Fitting an antibody Fv to an ACT domain

The chemical problem at this site is to cover exposed hydrophobic side chains on two helices while accommodating the glutamates and arginines beside them. The target is an ACT domain-containing protein from Motiliproteus, and the binder is an antibody Fv, numbered sequentially along VH and VL. The structures and every change in binding are computational predictions, with no measurement to confirm them.

Target: MHRQMTVVSQDRPGLLVEVTSLLAEAGIDIRDLDSQEVGGQQFLKLICSDYDRGLAVLTAVGFQVIAQETVLIRLEDRPGALAQVARQLAEESVAVRGISLIQQSEGVGLVAISSDNDRRVREIFADALIN

Starting design: VH: EVQLVESGGGLVQPGGSLRLSCAASGFTLSDYLMHWVRQAPGKGLEWVASIIAIVDFKSYADSVKGRFTISADTSKNTAYLQMNSLRAEDTAVYYCARQGGSGDEGDSLYWGQGTLVTVSS VL: DIQMTQSPSSLSASVGDRVTITCRASQSIYNRLAWYQQKPGKAPKLLIYSASSLQSGVPSRFSGSRSGTDFTLTISSLQPEDFATYYCQQNNYPRGLRVTFGQGTKVEIK

Predicted complex (target, then binder):
């Protein structure tokens, strides 16, 4: 299985050790790991031997984890930005199940979008796509 | 609002058994790391056991391993601590605690009010 | 396993005093440490998380700091409601299933 999850955190010492040690304790192998920093935020992109258990374990202990089906984009953080995203998705006939502003740093917001068509969302916002 | 209510404490003889309950509201218990923490009269806090119910992943303190069993019932949104072969040193207030939310607050605990267990002849 | 050594075990102080309480971890835990206040018959109350971050609703006279494996809780000007027992807690480093507490520091009125 090649389903990816993304841990989102402020860039801090020990994050990688925390994530990898917890998954090892739970008996979950990490098949692939990539770390990326954007705007003071760290993104750990993981492929686990057991996606569902890995997601559940990390979420249960309080990590912010973005599932593969959830689209993560960066936007200018200003009034009405989320409403504009929602309007554009509605115009494209994408049913939004959830949309939230995750992080704000120096006028840049991270937006998580859950919908009925994540591939279309990725196309619409390709220039802003993080995951 | 997150709330945790412990129950099932009481007086029990050494060698006896007792089951504690932690009823949760305001969140889905099986999705979170849950703890039992105890405090003997006049003493400090001691971690006892933890569970992530959705994946049945459990851990116990050495002092209770083999005697205590942590579990959860998802349909009742309730965690349990089954305490067997009780000893006088198990006398304590038992707290249920939930691991904190996402981000940096995730390294802290939300506490119930506790339930008293007295093990005495 | 990580041990937390908390000192002093008790102290006596007057209203207005500056109070400091220390915890030492047996190995590096980075900033993964919380401070709690507990009054008799009550559950612990969170004061500080991540070593130095003040919990919402906690007075600014409380502060936390870290130097290596040494962590300090400071009350800059002790108030009558601050007479309590204080505990440090680390989340089983790395972030896992176990938690470990210091032995506690009782702050008593002089």
């Amino acid at each position: 299985m090649h389903r990816q999850m993304t841990v989102v955190s402020q860039d801090r010492p020990g994050l990688l050790v925390e994530v990898t040690s917890l998954l090892a304790e739970a008996g979950i192998d990490i098949r692939d790991l990539d770390s990326q920093e954007v705007g003071g935020q760290q993104f750990l992109k993981l492929i686990c031997s057991d996606y569902d258990r890995g997601l559940a374990v990390l979420t249960a202990v309080g990590f912010q984890v973005i599932a593969q089906e959830t689209v993560l984009i960066r936007l200018e953080d200003r009034p009405g930005a989320l409403a504009q995203v929602a309007r554009q998705l509605a115009e494209e006939s994408v049913a939004v199940r959830g949309i939230s502003l995750i992080q704000q740093s120096e006028g840049v917001g991270l937006v998580a979008i859950s919908s009925d068509n994540d591939r279309r969302v990725r196309e619409i916002f390709a220039d802003a796509l993080i995951n | 609002e997150v709330q945790l209510v412990e129950s099932g404490g009481g007086l029990v003889q050494p060698g006896g058994s007792l089951r504690l309950s932690c009823a949760a509201s305001g969140f889905t218990l099986s999705d979170y790391l849950m703890h039992w923490v105890r405090q003997a009269p006049g003493k400090g806090l001691e971690w006892v056991a933890s569970i992530i119910a959705i994946v049945d992943f459990k851990s116990y303190a050495d002092s209770v391993k083999g005697r205590f069993t942590i579990s959860a019932d998802t349909s009742k949104n309730t965690a349990y601590l089954q305490m067997n072969s009780l000893r006088a040193e198990d006398t304590a207030v038992y707290y249920c605690a939930r691991q904190g939310g996402s981000g940096d607050e995730g390294d802290s605990l939300y506490w119930g009010q506790g339930t008293l267990v007295t093990v005495s002849s | 396993d990580i041990q937390m050594t908390q000192s002093p075990s008790s102290l006596s102080a007057s209203v207005g005093d500056r109070v400091t309480i220390t915890c030492r971890a047996s190995q590096s835990i980075y900033n993964r440490l919380a401070w709690y206040q507990q009054k008799p018959g009550k559950a612990p109350k969170l004061l500080i998380y991540s070593a130095s971050s003040l919990q919402s609703g906690v007075p600014s006279r409380f502060s936390g700091s870290r130097s290596g494996t040494d962590f300090t809780l400071t009350i800059s000007s002790l108030q009558p409601e601050d007479f309590a027992t204080y505990y440090c807690q680390q989340n089983n480093y790395p972030r896992g299933l176990r938690v470990t507490f210091g032995q506690g520091t009782k702050v008593e009125i002089k």

At the start, VH Leu33, Ile52, Val55 and Gln99 line the target helix running from Arg53 to Val61, while VH Phe57 rests on Glu25 and Ala26. VL Tyr30 covers the target's Pro13 and Gly14, and VL Arg32 pairs with Glu18. Residues given without VH or VL belong to the target.

The first variant changes VH isoleucine 52 to valine, VH glycine 100 to asparagine and VL tyrosine 93 to asparagine. Predicted affinity falls sharply. VH Ile52 originally sits against Ala60, and VH Gly100 grazes Gly62. Shortening one and enlarging the other may spoil the fit, but no reliable pose emerges to show it.

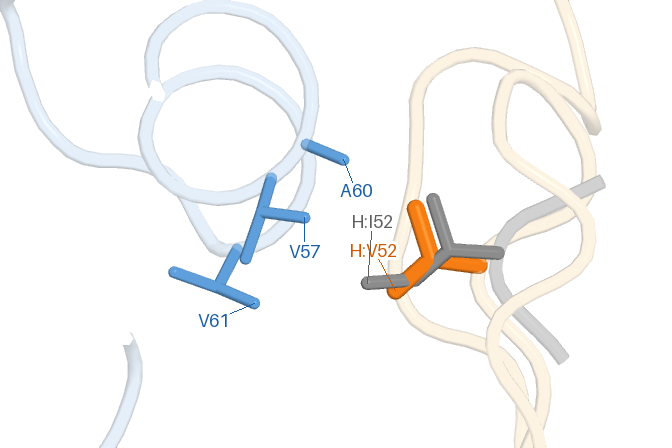
VH isoleucine 52 to valine near Val57, Ala60 and Val61, with the old side chain gray, the new one orange and target residues blue. Dashes in these pictures mark polar contacts in a single prediction; some don't hold up in repeat predictions, and the text doesn't count them.

With VH aspartate 104 to glycine and VL arginine 32 to leucine, predicted affinity decreases. VH 104 has no lasting contact either way. The leucine only brushes Arg12 and Glu18, so losing the Glu18 salt bridge probably outweighs any relief from removing a positive charge near Arg12.

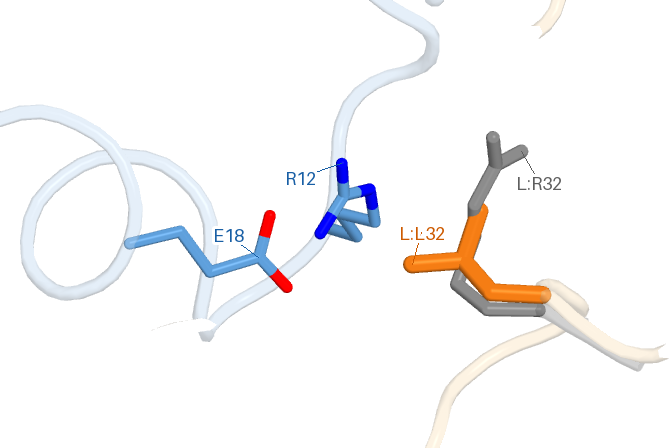
VL arginine 32 to leucine beside Arg12 and Glu18, with the old binder superimposed on the new pose.

Next come VH leucine 33 to phenylalanine, VH glycine 100 to aspartate and VL arginine 32 to threonine. Predicted affinity is much lower, and the pose is uncertain. VH Leu33 lies on Val61 and shares a backbone hydrogen bond with Ala60, a close approach that a ring might obstruct. Threonine also cannot replace the salt bridge.

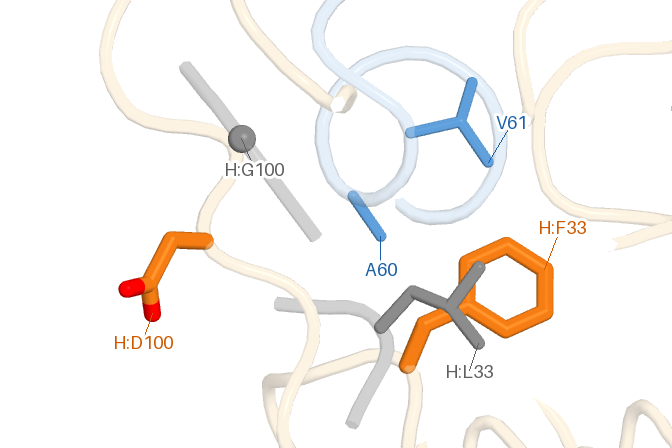
VH leucine 33 to phenylalanine and VH glycine 100 to aspartate, with Ala60 and Val61.

Combining VH aspartate 31 to valine, VH glutamine 99 to glutamate and VL glycine 96 to histidine lowers predicted affinity greatly. VH Asp31 and VL Gly96 make only glancing contacts, whereas VH Gln99 leans on Val61. A charge against that hydrophobic side chain could be costly, though the complex is too uncertain to tell.

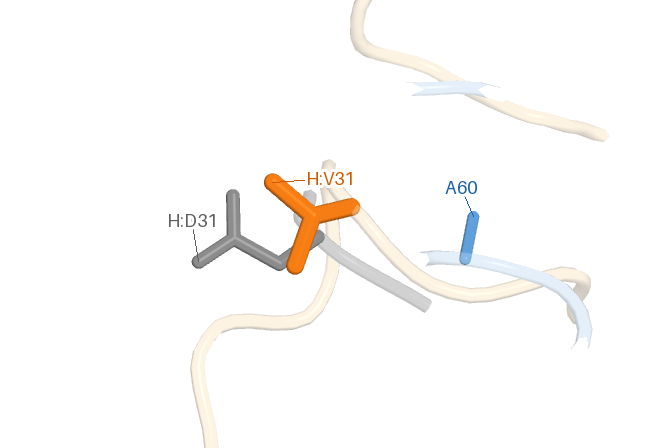
VH aspartate 31 to valine near Ala60, with the variant placed on the earlier design's pose.

For VH aspartate 31 to leucine with VH valine 55 to aspartate, predicted affinity falls steeply, without a dependable pose. VH Val55 nestles against Arg53 and Val57, its backbone hydrogen-bonded to Arg53. Aspartate might seem a partner for that arginine, but it probably suits the nonpolar contact poorly.

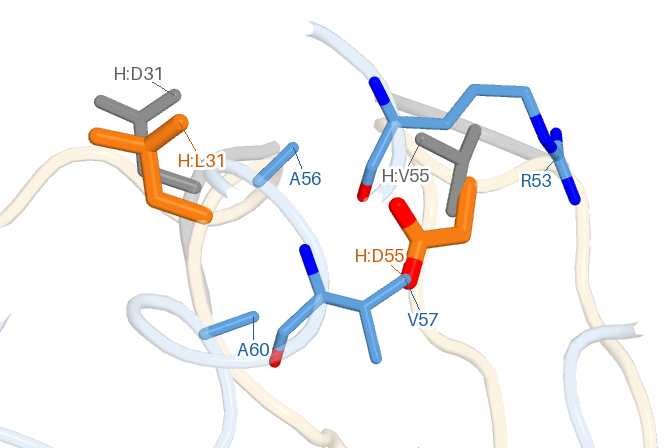
VH valine 55 to aspartate and VH aspartate 31 to leucine near Arg53, Val57 and Ala60, overlaid on the earlier design's pose.

Changing VH valine 55 to tyrosine and VH phenylalanine 57 to methionine gives far lower predicted affinity. Tyrosine may be too bulky against Arg53 and Val57, and methionine replaces the ring on Glu25 and Ala26 with a flexible chain. No convincing pose separates these possibilities.

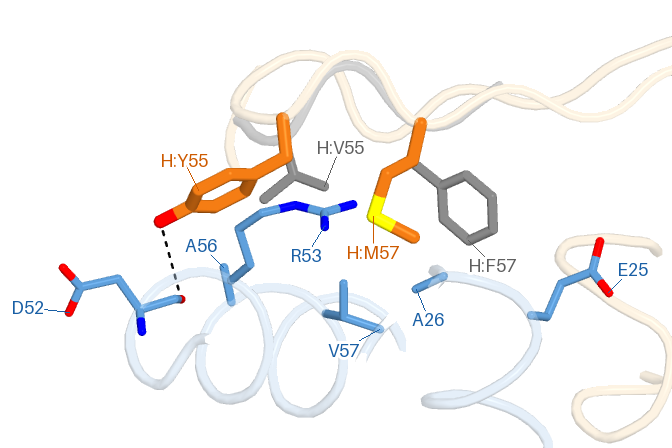
VH valine 55 to tyrosine and VH phenylalanine 57 to methionine, with Glu25, Ala26, Arg53 and Val57.

The next variant carries VL serine 52 to threonine and VL arginine 95 to lysine. Predicted affinity rises. Neither original residue holds a steady contact, and the threonine still has none. The lysine, although near the positive Arg12, reaches Glu18, Val61 and Phe63 and hydrogen-bonds to the Val61 backbone, making it the likelier contributor. Meanwhile, VH Asp107 gains a salt bridge to Arg12, and VL Arg32 settles against Arg12 and hydrogen-bonds to the Pro13 backbone. Both swaps enter the working design.

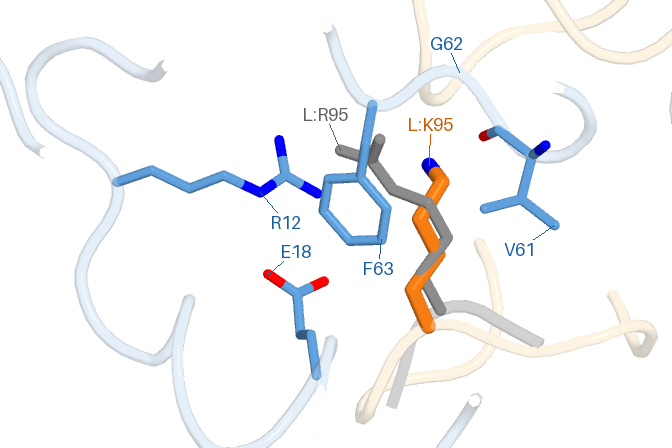
VL arginine 95 to lysine among Arg12, Glu18, Val61 and Phe63.

On this background, VH isoleucine 52 to leucine and VH phenylalanine 57 to lysine bring a large decrease in predicted affinity, with no trustworthy pose. VH Ile52 touches both Val57 and Ala60 in the working design, and leucine's different branching may fit them less well. Lysine could in principle pair with Glu25, but offers a poorer nonpolar cover for Ala26.

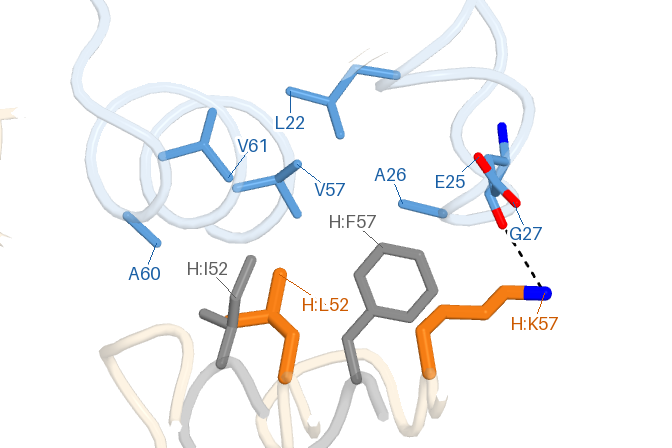
VH isoleucine 52 to leucine and VH phenylalanine 57 to lysine, with Glu25, Ala26, Val57 and Ala60.

With VH serine 102 to arginine, VL tyrosine 30 to phenylalanine and VL arginine 32 to valine, predicted affinity falls a long way. The phenylalanine still covers Pro13 and Gly14, but the valine loses all of the old arginine's contacts. VH Arg102, reaching much further than serine, bridges to Glu18 and lies along Val61 to Phe63, close to Arg12. Supplying the salt bridge from VH apparently does not compensate.

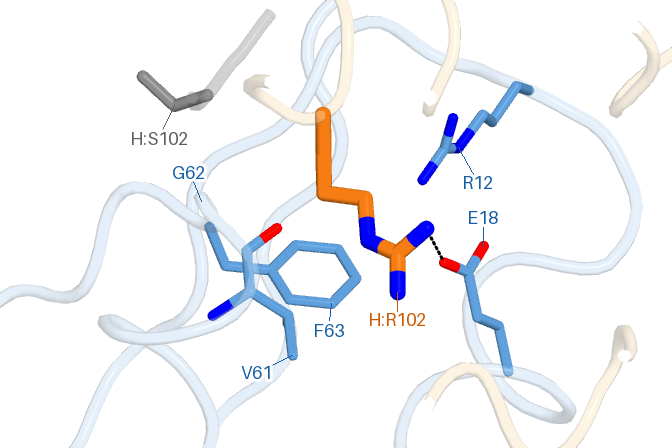
VH serine 102 to arginine near Arg12, Glu18, Val61 and Phe63, with the old binder superimposed on the new pose.

Swapping VL arginine 32 to serine and VL tyrosine 93 to phenylalanine leaves predicted affinity lower. Serine scarcely reaches Glu18, and the ring at VL 93 moves from Gly14 and Glu18 to Val17. The bridge from VH Asp107 to Arg12 also disappears, suggesting that this polar network depends on several residues together.

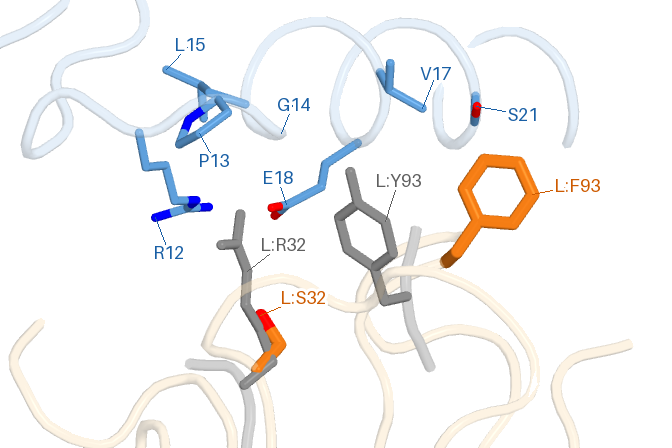
VL arginine 32 to serine and VL tyrosine 93 to phenylalanine, with Arg12, Gly14, Val17 and Glu18.

VH isoleucine 52 to valine returns, now with VH aspartate 107 to glutamate, and predicted affinity decreases greatly. Valine keeps Ala60 but loses Val57, while glutamate, despite its unchanged charge, no longer pairs with Arg12. VH Gln99 also leaves Val61. Side-chain length seems to matter even in conservative swaps.

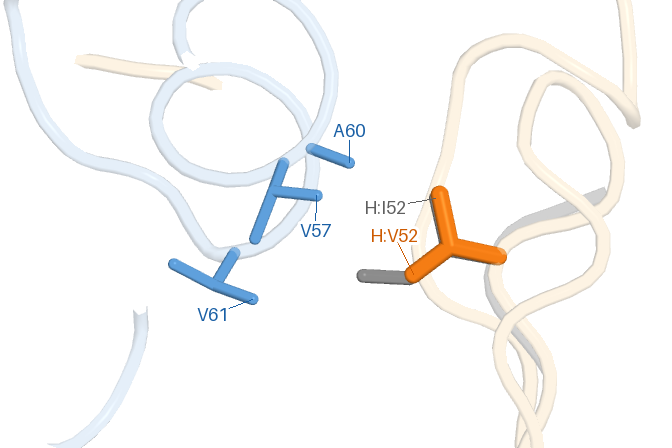
VH isoleucine 52 to valine beside Val57, Ala60 and Val61.

Pairing VH leucine 33 to phenylalanine with VH glycine 106 to arginine makes predicted affinity much lower and leaves the pose unresolved. Both original residues adjoin Val61, the glycine only lightly, so crowding is a plausible cause.

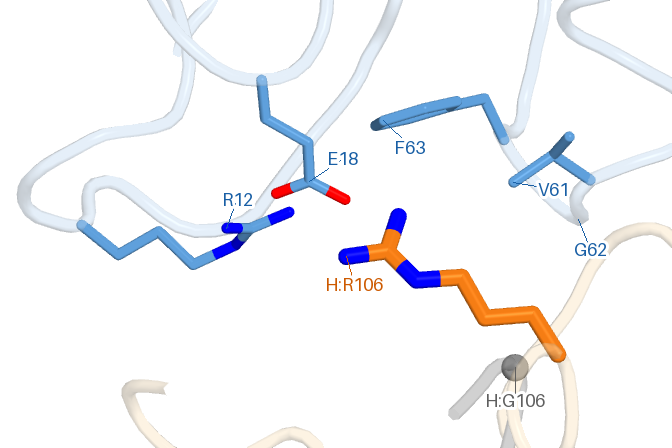
VH glycine 106 to arginine, with Arg12, Glu18, Val61 and Phe63.

Another variant combines VH phenylalanine 57 to leucine, VL asparagine 92 to phenylalanine and VL proline 94 to serine. Predicted affinity increases. Leucine preserves the contact with Glu25 and Ala26. VL Phe92 spreads over Gly14, Val17 and Glu18, where asparagine had no stable contact, while serine gives up the proline's hold on Val17 and Glu18 and just grazes Ser21. New hydrogen bonds link VL Asn31 to the Asp11 backbone and the VL Tyr93 backbone to Glu18, although VH Asp107 loses its salt bridge. The new ring may drive the gain, but no variant isolates it. All three swaps join the working design.

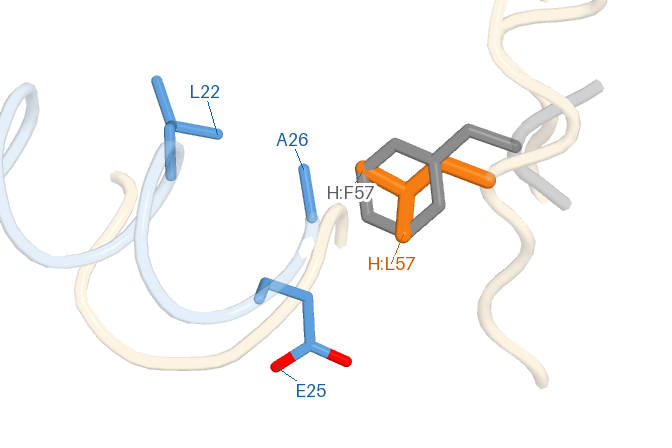
VH phenylalanine 57 to leucine beside Leu22, Glu25 and Ala26.

With VH leucine 33 to alanine and VH isoleucine 54 to leucine, predicted affinity is essentially unchanged. Alanine keeps the backbone hydrogen bond with Ala60 but loses Val61, while VH Leu54 meets Ala56 more fully than isoleucine does. VL Asn31 loses its bond to Asp11, and VL Tyr93 no longer rests on Glu18. Gains and losses may cancel, and neither swap is kept.

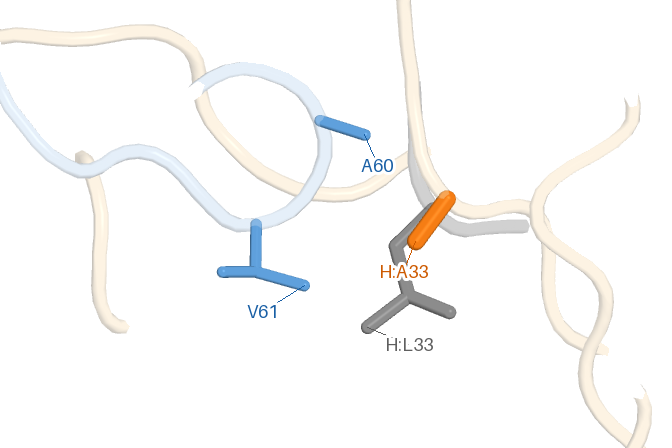
VH leucine 33 to alanine beside Ala60 and Val61.

The best design therefore carries VH Leu57 with VL Thr52, Phe92, Ser94 and Lys95. Its predicted affinity is far higher than at the start, and its interface is modelled with moderate confidence.

Final design: VH: EVQLVESGGGLVQPGGSLRLSCAASGFTLSDYLMHWVRQAPGKGLEWVASIIAIVDLKSYADSVKGRFTISADTSKNTAYLQMNSLRAEDTAVYYCARQGGSGDEGDSLYWGQGTLVTVSS VL: DIQMTQSPSSLSASVGDRVTITCRASQSIYNRLAWYQQKPGKAPKLLIYSATSLQSGVPSRFSGSRSGTDFTLTISSLQPEDFATYYCQQNFYSKGLRVTFGQGTKVEIK

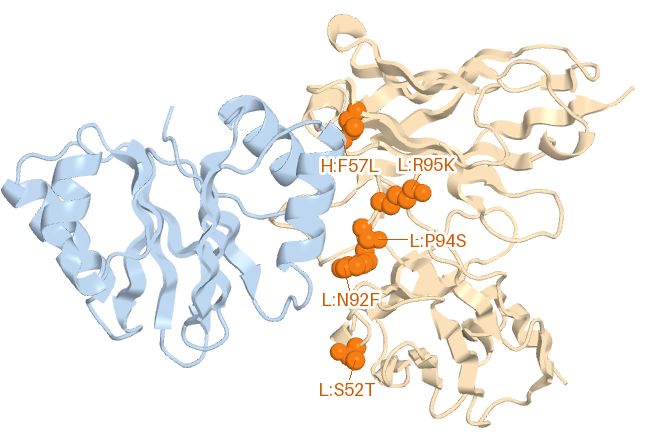
The final complex, with the target pale blue, the binder pale orange and side chains that differ from the start as orange spheres.

The predictions favor compact hydrophobic side chains along the helix from Arg53 to Val61: isoleucine at VH 52, valine at VH 55, and leucine or alanine at VH 33, whose backbone bonds to Ala60. Neutral VH Gln99 covers Val61, and leucine or phenylalanine at VH 57 covers Glu25 and Ala26. Aromatic rings at VL 30, 92 and 93 suit the surface from Pro13 to Leu22. Arginine is favored at VL 32 and lysine at VL 95, although in the final model the arginine lies against Arg12 and Glu18 without its salt bridge and the lysine is no longer a main contact.

The predictions argue against shortening VL Arg32, reshaping VH Ile52, putting rings at VH 33 or 55, adding charge at VH 55, 57 or 99, and enlarging the glycines at VH 100 and 106. Because every swap comes with others, these preferences remain inferences from combinations.